Mutating a minibinder against a MarR family regulator

The target is a DNA-binding MarR family transcriptional regulator from Actinomycetes.

Target sequence: MSKRVVIGEIAMELRQLQQSFDVFDEAAAARLGLNRTDLRCLDVVLADGPVPAGQISLALKLSPAATTTVIDRLERAGMVFRSPDPGNRRRVLVAATDAARSAETEIFVPVGQAGAQALQEYGPDELAIILDFLRTARRVQEEQTARVRTLS

Starting binder sequence: MSEEEKLRKAFEAKLEKLVESFQEVQEVEKRGASEEETNEAYLRFYRAFRPVFKDGGKYFQEFLEQMLREEQ

Co-folded model of the target and the binder:
Amino acid sequence: MSKRVVIGEIAMELRQLQQSFDVFDEAAAARLGLNRTDLRCLDVVLADGPVPAGQISLALKLSPAATTTVIDRLERAGMVFRSPDPGNRRRVLVAATDAARSAETEIFVPVGQAGAQALQEYGPDELAIILDFLRTARRVQEEQTARVRTLS
Amino acid sequence: MSEEEKLRKAFEAKLEKLVESFQEVQEVEKRGASEEETNEAYLRFYRAFRPVFKDGGKYFQEFLEQMLREEQ
């Protein structure tokens, strides 16, 4: 298989992989009765909780009012709860419920398991080549971005 | 430190987390860790691979398409 054909196939697979994340997230949100923004918020709380609402606002790039609306919907759905911050009475922390942890185990744990299982089929030399590709592609893109920014 | 160097270090940190989380999965499976500990390892790996491939994938695609044009 020629180098041109392989590069073309890698590019196609990367495009399809990008699309697959959006499709998966839509399916996961639908399973939970959530919209995409609600799921993004839940992911932050599951990963980093308990967290203050301001941290969620920054992570999601939402206004404080929009963040409150999302947290309210998640609370009504039984996915998160609020508690006072013991170190700062003026703010509340948002944490995941047991129901959210169960959903995490049902939906997201198997993805990690399947992905890790697939990677175990590669040897160290093969993984090193993949790692080198990722670093090279990122480095080239960052260098070209810097070059374009300096054009008059 | 330049903005480009900060971005490079941030991406390399994401790659390091991906490698570390994969090694954690291998370790917990090898020793037969509890279901709870094993599930947490799977979750950390799930969370580590997405920032590398979801957020960066468009740049990789553009890079490869440019290389394909230059190979003609």

All structures and binding outcomes here are computed predictions, not measurements.

Step 1 mutates the binder's arginine 8 to valine in helix 1, and lysine 58 to proline and glutamine 61 to asparagine in helix 2. Arg8 sits near target Arg138, Lys58 grazes target Gln18, and Gln61 rests on target Arg15. The variant ranks better and becomes the template, the design on which further mutations are made. Asn61 keeps its predecessor's contact and adds a hydrogen bond to target Gln18. That bond may help, as may relief of charge repulsion at position 8.

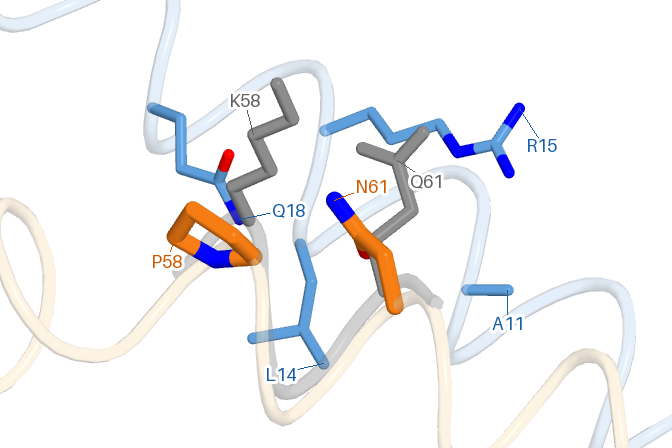
Glutamine 61 to asparagine and lysine 58 to proline near target Arg15 and Gln18, with old side chains gray, new ones orange and target residues blue. Each close-up shows one of several predicted models, with close polar atoms joined by dashes; the description keeps to bonds found in a majority of the models.

Step 2 changes glutamate 12 to asparagine, lysine 54 to isoleucine and phenylalanine 60 to leucine. Glu12 pairs with target Arg135, Lys54 meets target Phe21 and Asp25, and Phe60 lies against target Leu14, Leu134 and Ala137. The ranking hardly moves, so the template stays. The salt bridges from positions 12 and 54 disappear, while Asn12 hydrogen-bonds to target Arg138 and Glu142. Gains and losses may cancel.

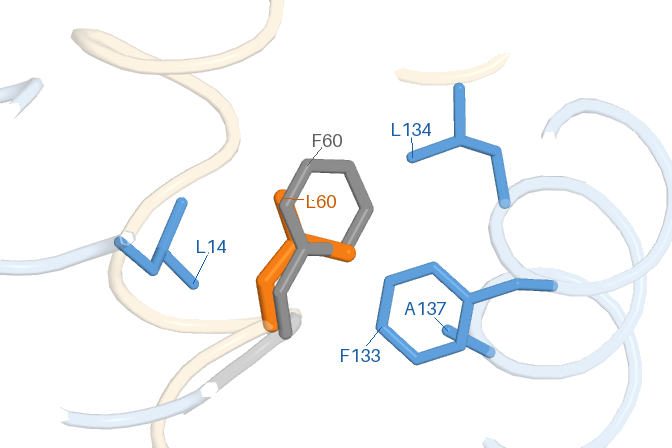
Phenylalanine 60 to leucine among target Leu14, Phe133, Leu134 and Ala137.

Step 3 takes glutamate 12 to glycine, tyrosine 59 to valine and glutamate 62 to arginine. Glu12 bridges to target Arg135, Tyr59 covers target Arg138 and Gln141, and Glu62 hydrogen-bonds to that same glutamine. The modelled interface improves, and all three mutations are kept. Val59 fits against target Ala137 and Gln141, while binder Glu5 and Glu16 gain salt bridges to target Arg149 and Arg135. Helix 1 may be seated more favorably, though no single mutation can be credited.

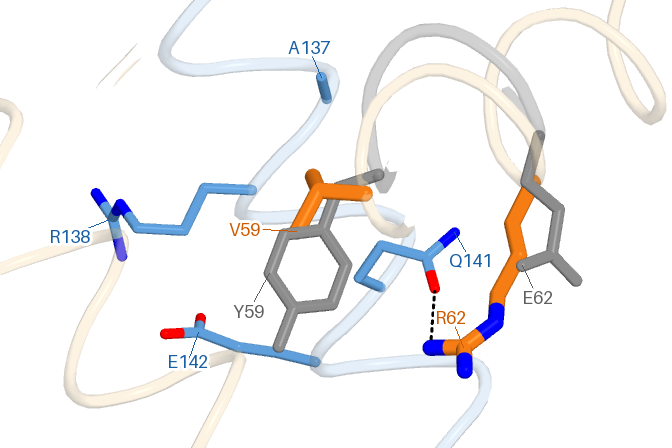
Tyrosine 59 to valine and glutamate 62 to arginine beside target Ala137, Arg138 and Gln141.

Step 4 combines arginine 50 to lysine, phenylalanine 53 to isoleucine and glutamine 72 to serine. In helix 2, Arg50 meets target Phe21 and Asp25, and Phe53 nestles among target Leu14, Leu17, Phe21 and Leu134. The terminal Gln72 touches target Arg4. This variant is expected to be a weaker binder and is dropped. Lys50 adds a salt bridge to target Asp43, but Ile53 misses target Leu14 and Leu134, probably leaving the hydrophobic patch underfilled.

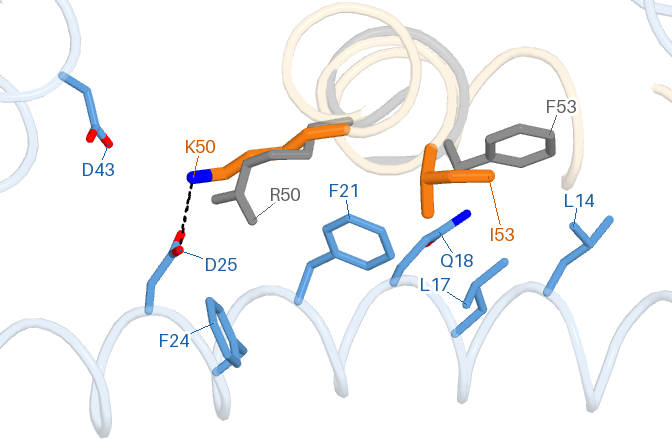
Phenylalanine 53 to isoleucine and arginine 50 to lysine near target Leu14, Leu17, Phe21, Asp25 and Asp43.

In step 5, the mutations are glutamate 29 to arginine, tyrosine 42 to glutamine and phenylalanine 63 to valine. Glu29 hydrogen-bonds to target Gln120, Tyr42 lies over target Val109, Gly112 and Gln113, and Phe63 spans target Phe133, Thr136, Ala137 and Val140. The result ranks far worse, and the template stands. Arg29 preserves the hydrogen bond, but Gln42 loses target Val109, and Val63 loses target Phe133 and Thr136. Removing broad aromatic surfaces is the likely cost.

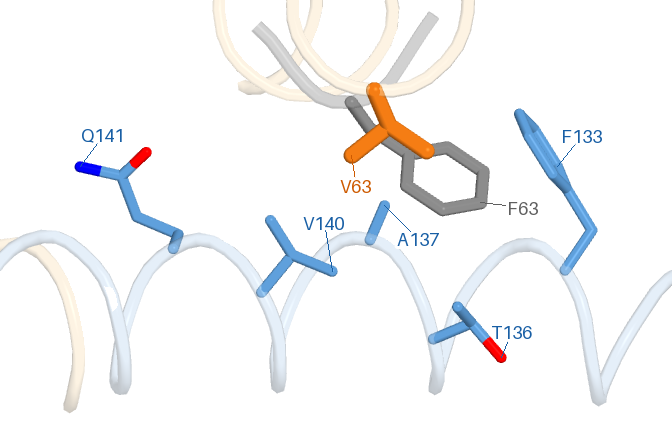
Phenylalanine 63 to valine against target Phe133, Thr136, Ala137 and Val140.

Step 6 changes arginine 47 to lysine, phenylalanine 53 to tyrosine and lysine 54 to arginine, all in helix 2. Arg47 reaches target Asp43, Ala47 and Glu104, Phe53 fills its leucine-rich patch, and Lys54 meets target Phe21, Asp22 and Asp25. The modelled interface deteriorates sharply, and the set is discarded. Lys47 retains only target Glu104, Arg54 loses target Phe21 and Asp22, and Tyr53 loses target Leu14 and Leu134. A hydroxyl may suit that greasy site poorly, although the lost salt bridges could also matter.

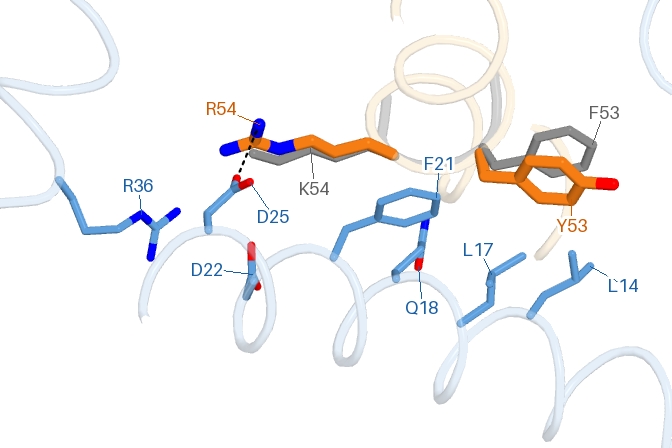
Phenylalanine 53 to tyrosine and lysine 54 to arginine near target Leu17, Phe21, Asp22 and Asp25.

Step 7 mutates methionine 67 to leucine, late in helix 2, where the methionine touches target Ile7. Predicted binding is essentially unchanged, and the template keeps Met67. Leucine makes the same contact, suggesting that either nonpolar side chain serves.

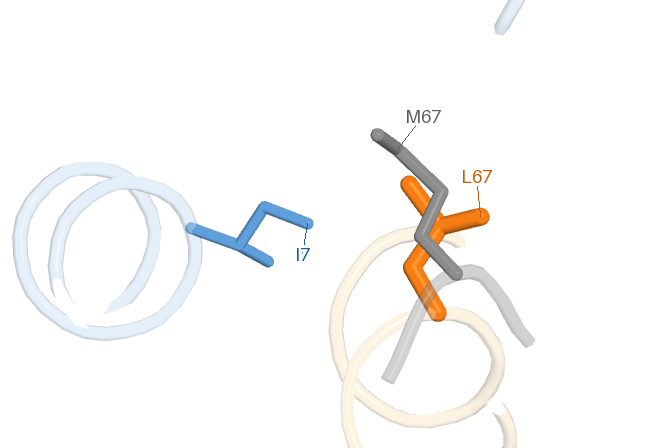
Methionine 67 to leucine beside target Ile7.

Step 8 brings arginine 50 to isoleucine, leucine 68 to tryptophan and glutamate 71 to tyrosine. Arg50 pairs with target Asp25, Leu68 sits against target Arg4 and Ile7, and Glu71 pairs with target Lys3. The combination is predicted to destabilize the complex greatly and is set aside. Neither Ile50 nor Tyr71 can form a salt bridge, and Trp68 instead meets target Met12 and Arg15, giving up a backbone hydrogen bond to target Arg4. Its bulk may displace this end of the helix.

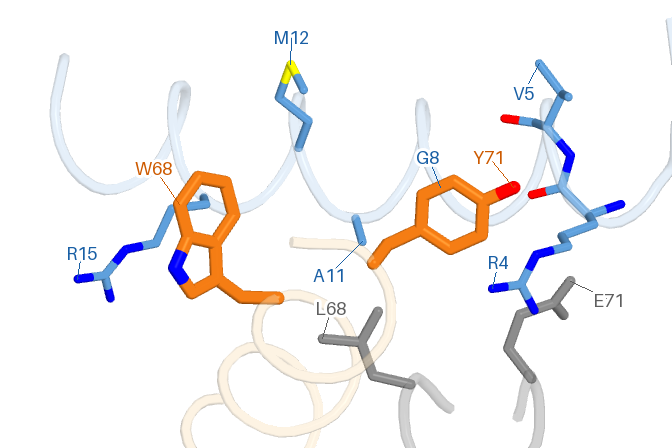
Glutamate 71 to tyrosine and leucine 68 to tryptophan near target Arg4, Gly8, Met12 and Arg15, with the old binder overlaid on the new pose.

Step 9 converts phenylalanine 11 to tyrosine, glutamate 29 to aspartate and leucine 64 to alanine. From helix 1, Phe11 touches target Arg138 and Glu29 bonds to target Gln120, while Leu64 in helix 2 contacts target Ile10, Ala11 and Phe133. The variant ranks worse and is not kept. Tyr11 holds its contact, but Asp29 loses the hydrogen bond and Ala64 reaches only target Ala11. Both replacements may simply be too short.

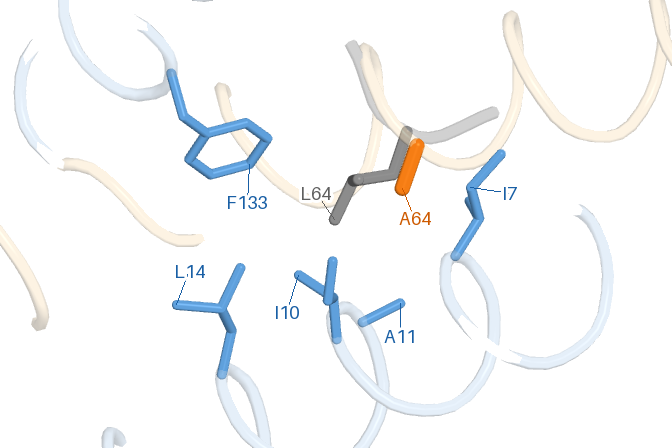
Leucine 64 to alanine among target Ile10, Ala11 and Phe133.

Step 10 mutates glutamate 5 to aspartate, phenylalanine 22 to isoleucine and leucine 68 to alanine. Glu5 pairs with target Arg149, Phe22 in helix 1 covers target Ala116, Leu119 and Gln120, and Leu68 meets target Arg4 and Ile7. A weaker binder is expected, so the template remains. Asp5 keeps the salt bridge, but Ile22 holds only target Leu119, and Ala68 merely grazes target Ile7. Reduced packing is a plausible cause.

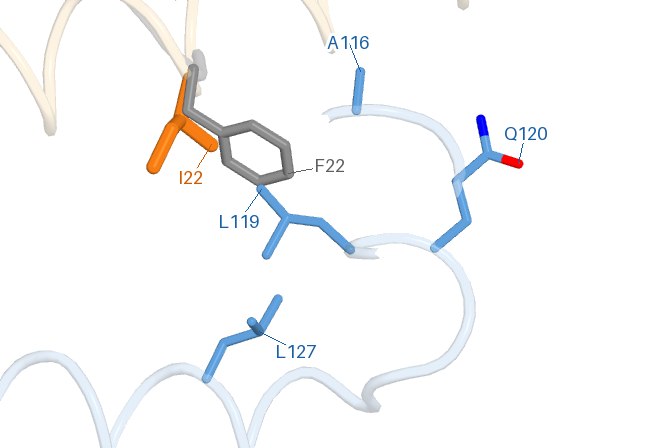
Phenylalanine 22 to isoleucine near target Ala116, Leu119 and Gln120.

Step 11 changes lysine 14 to glutamine, glutamine 26 to leucine and arginine 50 to lysine. In helix 1, Lys14 has no lasting partner and Gln26 brushes target Gln120, while Arg50 meets target Phe21 and Asp25. Together the mutations are predicted to stabilize the complex, and they enter the template. Gln14 stays unengaged, Lys50 preserves the arginine's contacts, and Leu26 settles against target Gln120. That added packing may explain the gain, but it is not tested alone.

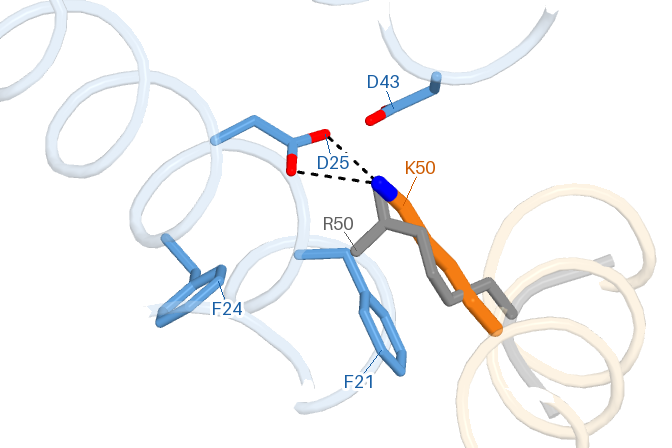
Arginine 50 to lysine beside target Phe21, Phe24, Asp25 and Asp43.

Step 12 takes arginine 47 to glutamate, phenylalanine 53 to glutamine and leucine 64 to valine. Arg47 pairs with target Glu104, Phe53 occupies the patch around target Leu17, and Leu64 meets target Ile10, Ala11 and Phe133. The design ranks far worse and is abandoned. It cannot be placed reliably on the target, so its contacts are unknown. Charge reversal beside an acid and loss of hydrophobic bulk are both reasonable suspects.

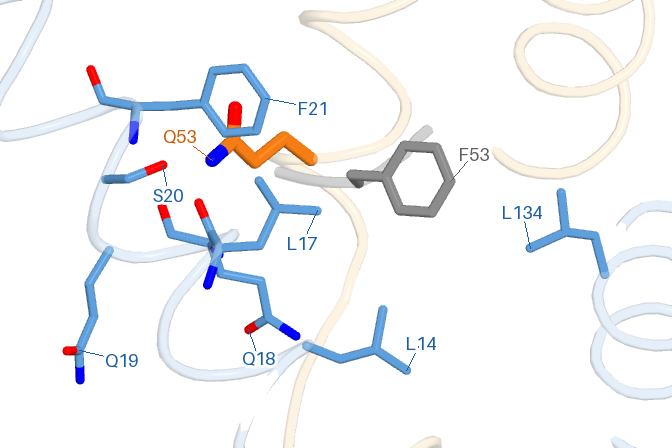
Phenylalanine 53 to glutamine near target Leu14, Leu17, Phe21 and Leu134, with the variant overlaid on the template's pose.

Step 13 mutates only glutamine 72 to serine, at the binder's tail, where the glutamine leans on target Arg4. The variant ranks level with the template, which keeps Gln72. Ser72 scarcely reaches the arginine, so this contact seems dispensable and is unlikely to explain step 4.

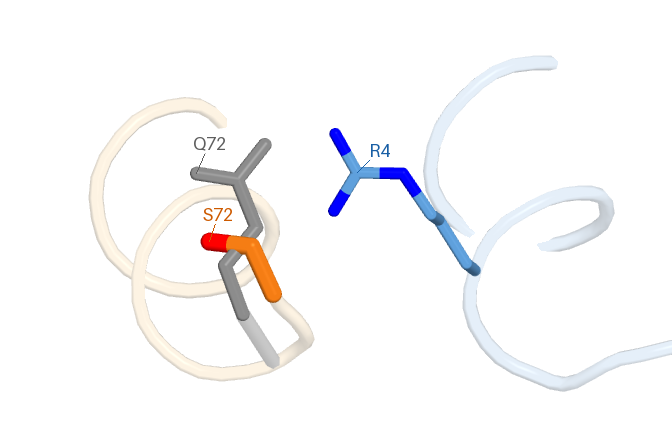
Glutamine 72 to serine beside target Arg4.

Step 14 changes phenylalanine 60 to leucine in helix 2, where the ring contacts target Leu14, Phe133, Leu134 and Ala137. This design is expected to be a stronger binder and becomes the template. Leu60 keeps just the target leucines, but binder Phe11 and Leu15 gain packing with target Leu134 and Leu131, and binder Asn61 regains its bond to target Gln18. The smaller side chain may let its neighbors settle closer. In step 2, the accompanying mutations or the different template may have masked this benefit.

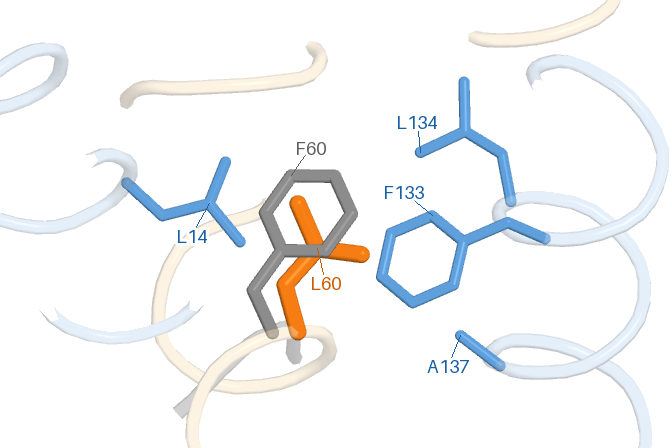
Phenylalanine 60 to leucine with target Leu14, Phe133, Leu134 and Ala137.

Step 15 combines alanine 13 to glutamate, glutamate 65 to aspartate and glutamate 71 to alanine. Ala13 makes no consistent contact, while Glu65 and Glu71 pair with target Arg15 and Lys3. The modelled interface neither improves nor deteriorates appreciably, and nothing is carried forward. Asp65 keeps its salt bridge, whereas Ala71 only touches target Arg4, suggesting that the pairing with target Lys3 contributes little.

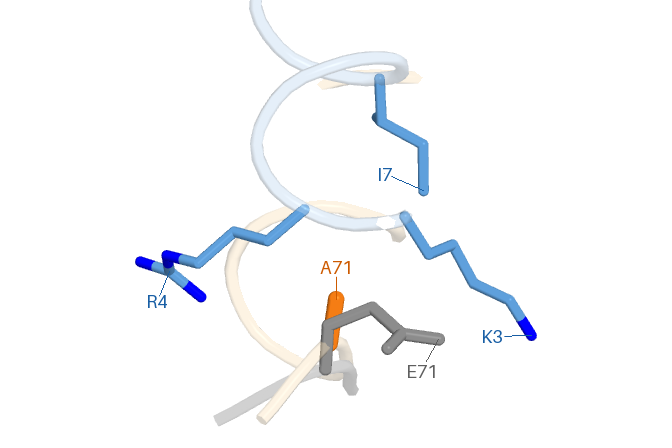
Glutamate 71 to alanine near target Lys3, Arg4 and Ile7.

Step 16 mutates valine 25 to isoleucine, lysine 54 to valine and glutamate 71 to tyrosine. Val25 skims target Ala116, Lys54 meets target Phe21 and Asp22 close to target Arg36, and Glu71 pairs with target Lys3. The ranking is about the same, leaving the template in place. Ile25 now rests on target Ala116, Val54 retains target Phe21, and Tyr71 adds target Ile7. Extra packing and less repulsion may offset the lost salt bridges.

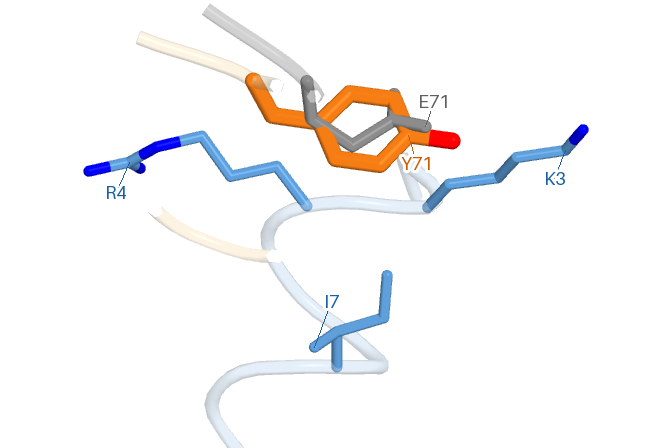
Glutamate 71 to tyrosine near target Lys3, Arg4 and Ile7.

Step 17 changes leucine 15 to methionine, phenylalanine 45 to tyrosine and arginine 62 to proline. Leu15 contacts target Leu131, Leu134 and Arg135, Phe45 lies across target Gly112, Gly115, Ala116 and Leu119, and Arg62 brushes target Gln141. The variant ranks worse and is dropped. Met15 trades target Leu131 for Arg138, while Tyr45 keeps the same partners. The contacts do not settle the cause, though proline may strain helix 2 and the hydroxyl may be awkward to bury.

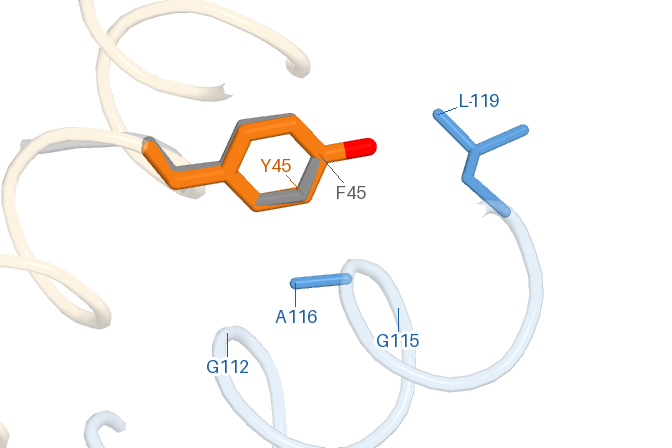
Phenylalanine 45 to tyrosine over target Gly112, Gly115, Ala116 and Leu119.

The best design is the template from step 14, which also carries the mutations of steps 1, 3 and 11. It ranks far better than the start, and its interface is predicted with confidence.

Final binder sequence: MSEEEKLVKAFGAQLEKLVESFQEVLEVEKRGASEEETNEAYLRFYRAFKPVFKDGGPVLNRFLEQMLREEQ

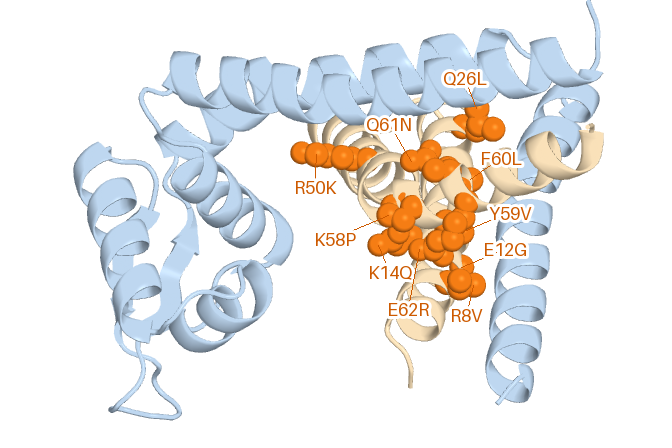
The final complex, with the target pale blue, the binder pale orange and side chains that differ from the start as orange spheres.

Against this target, the predictions favor a broad hydrophobic face, mostly on helix 2. Binder Phe53 and Leu60 share target Leu14 and Leu134, binder Phe63 and Leu64 meet target Phe133, and binder Leu68 covers target Arg4 and Ile7. The binder's Phe22, Tyr42 and Phe45 lay rings along the target stretch from Val109 to Gln120, with binder Leu26 alongside. Size matters locally: leucine outranks phenylalanine at position 60, while most other preferences are inferred from grouped mutations.

Around this face, the favored designs place positive side chains at binder positions 47 and 50, opposite target Glu104 and Asp25, acids at 5, 16 and 65, opposite target arginines, and hydrogen-bonding groups at 29 and 61. Positions 54, 67, 71 and 72 tolerate some variation. The predictions disfavor combinations that make position 53 smaller or more polar, strip rings from 22, 42 or 63, shorten 64 or 68, put tryptophan at 68 or proline at 62, or remove the positive charge at 47 or 50.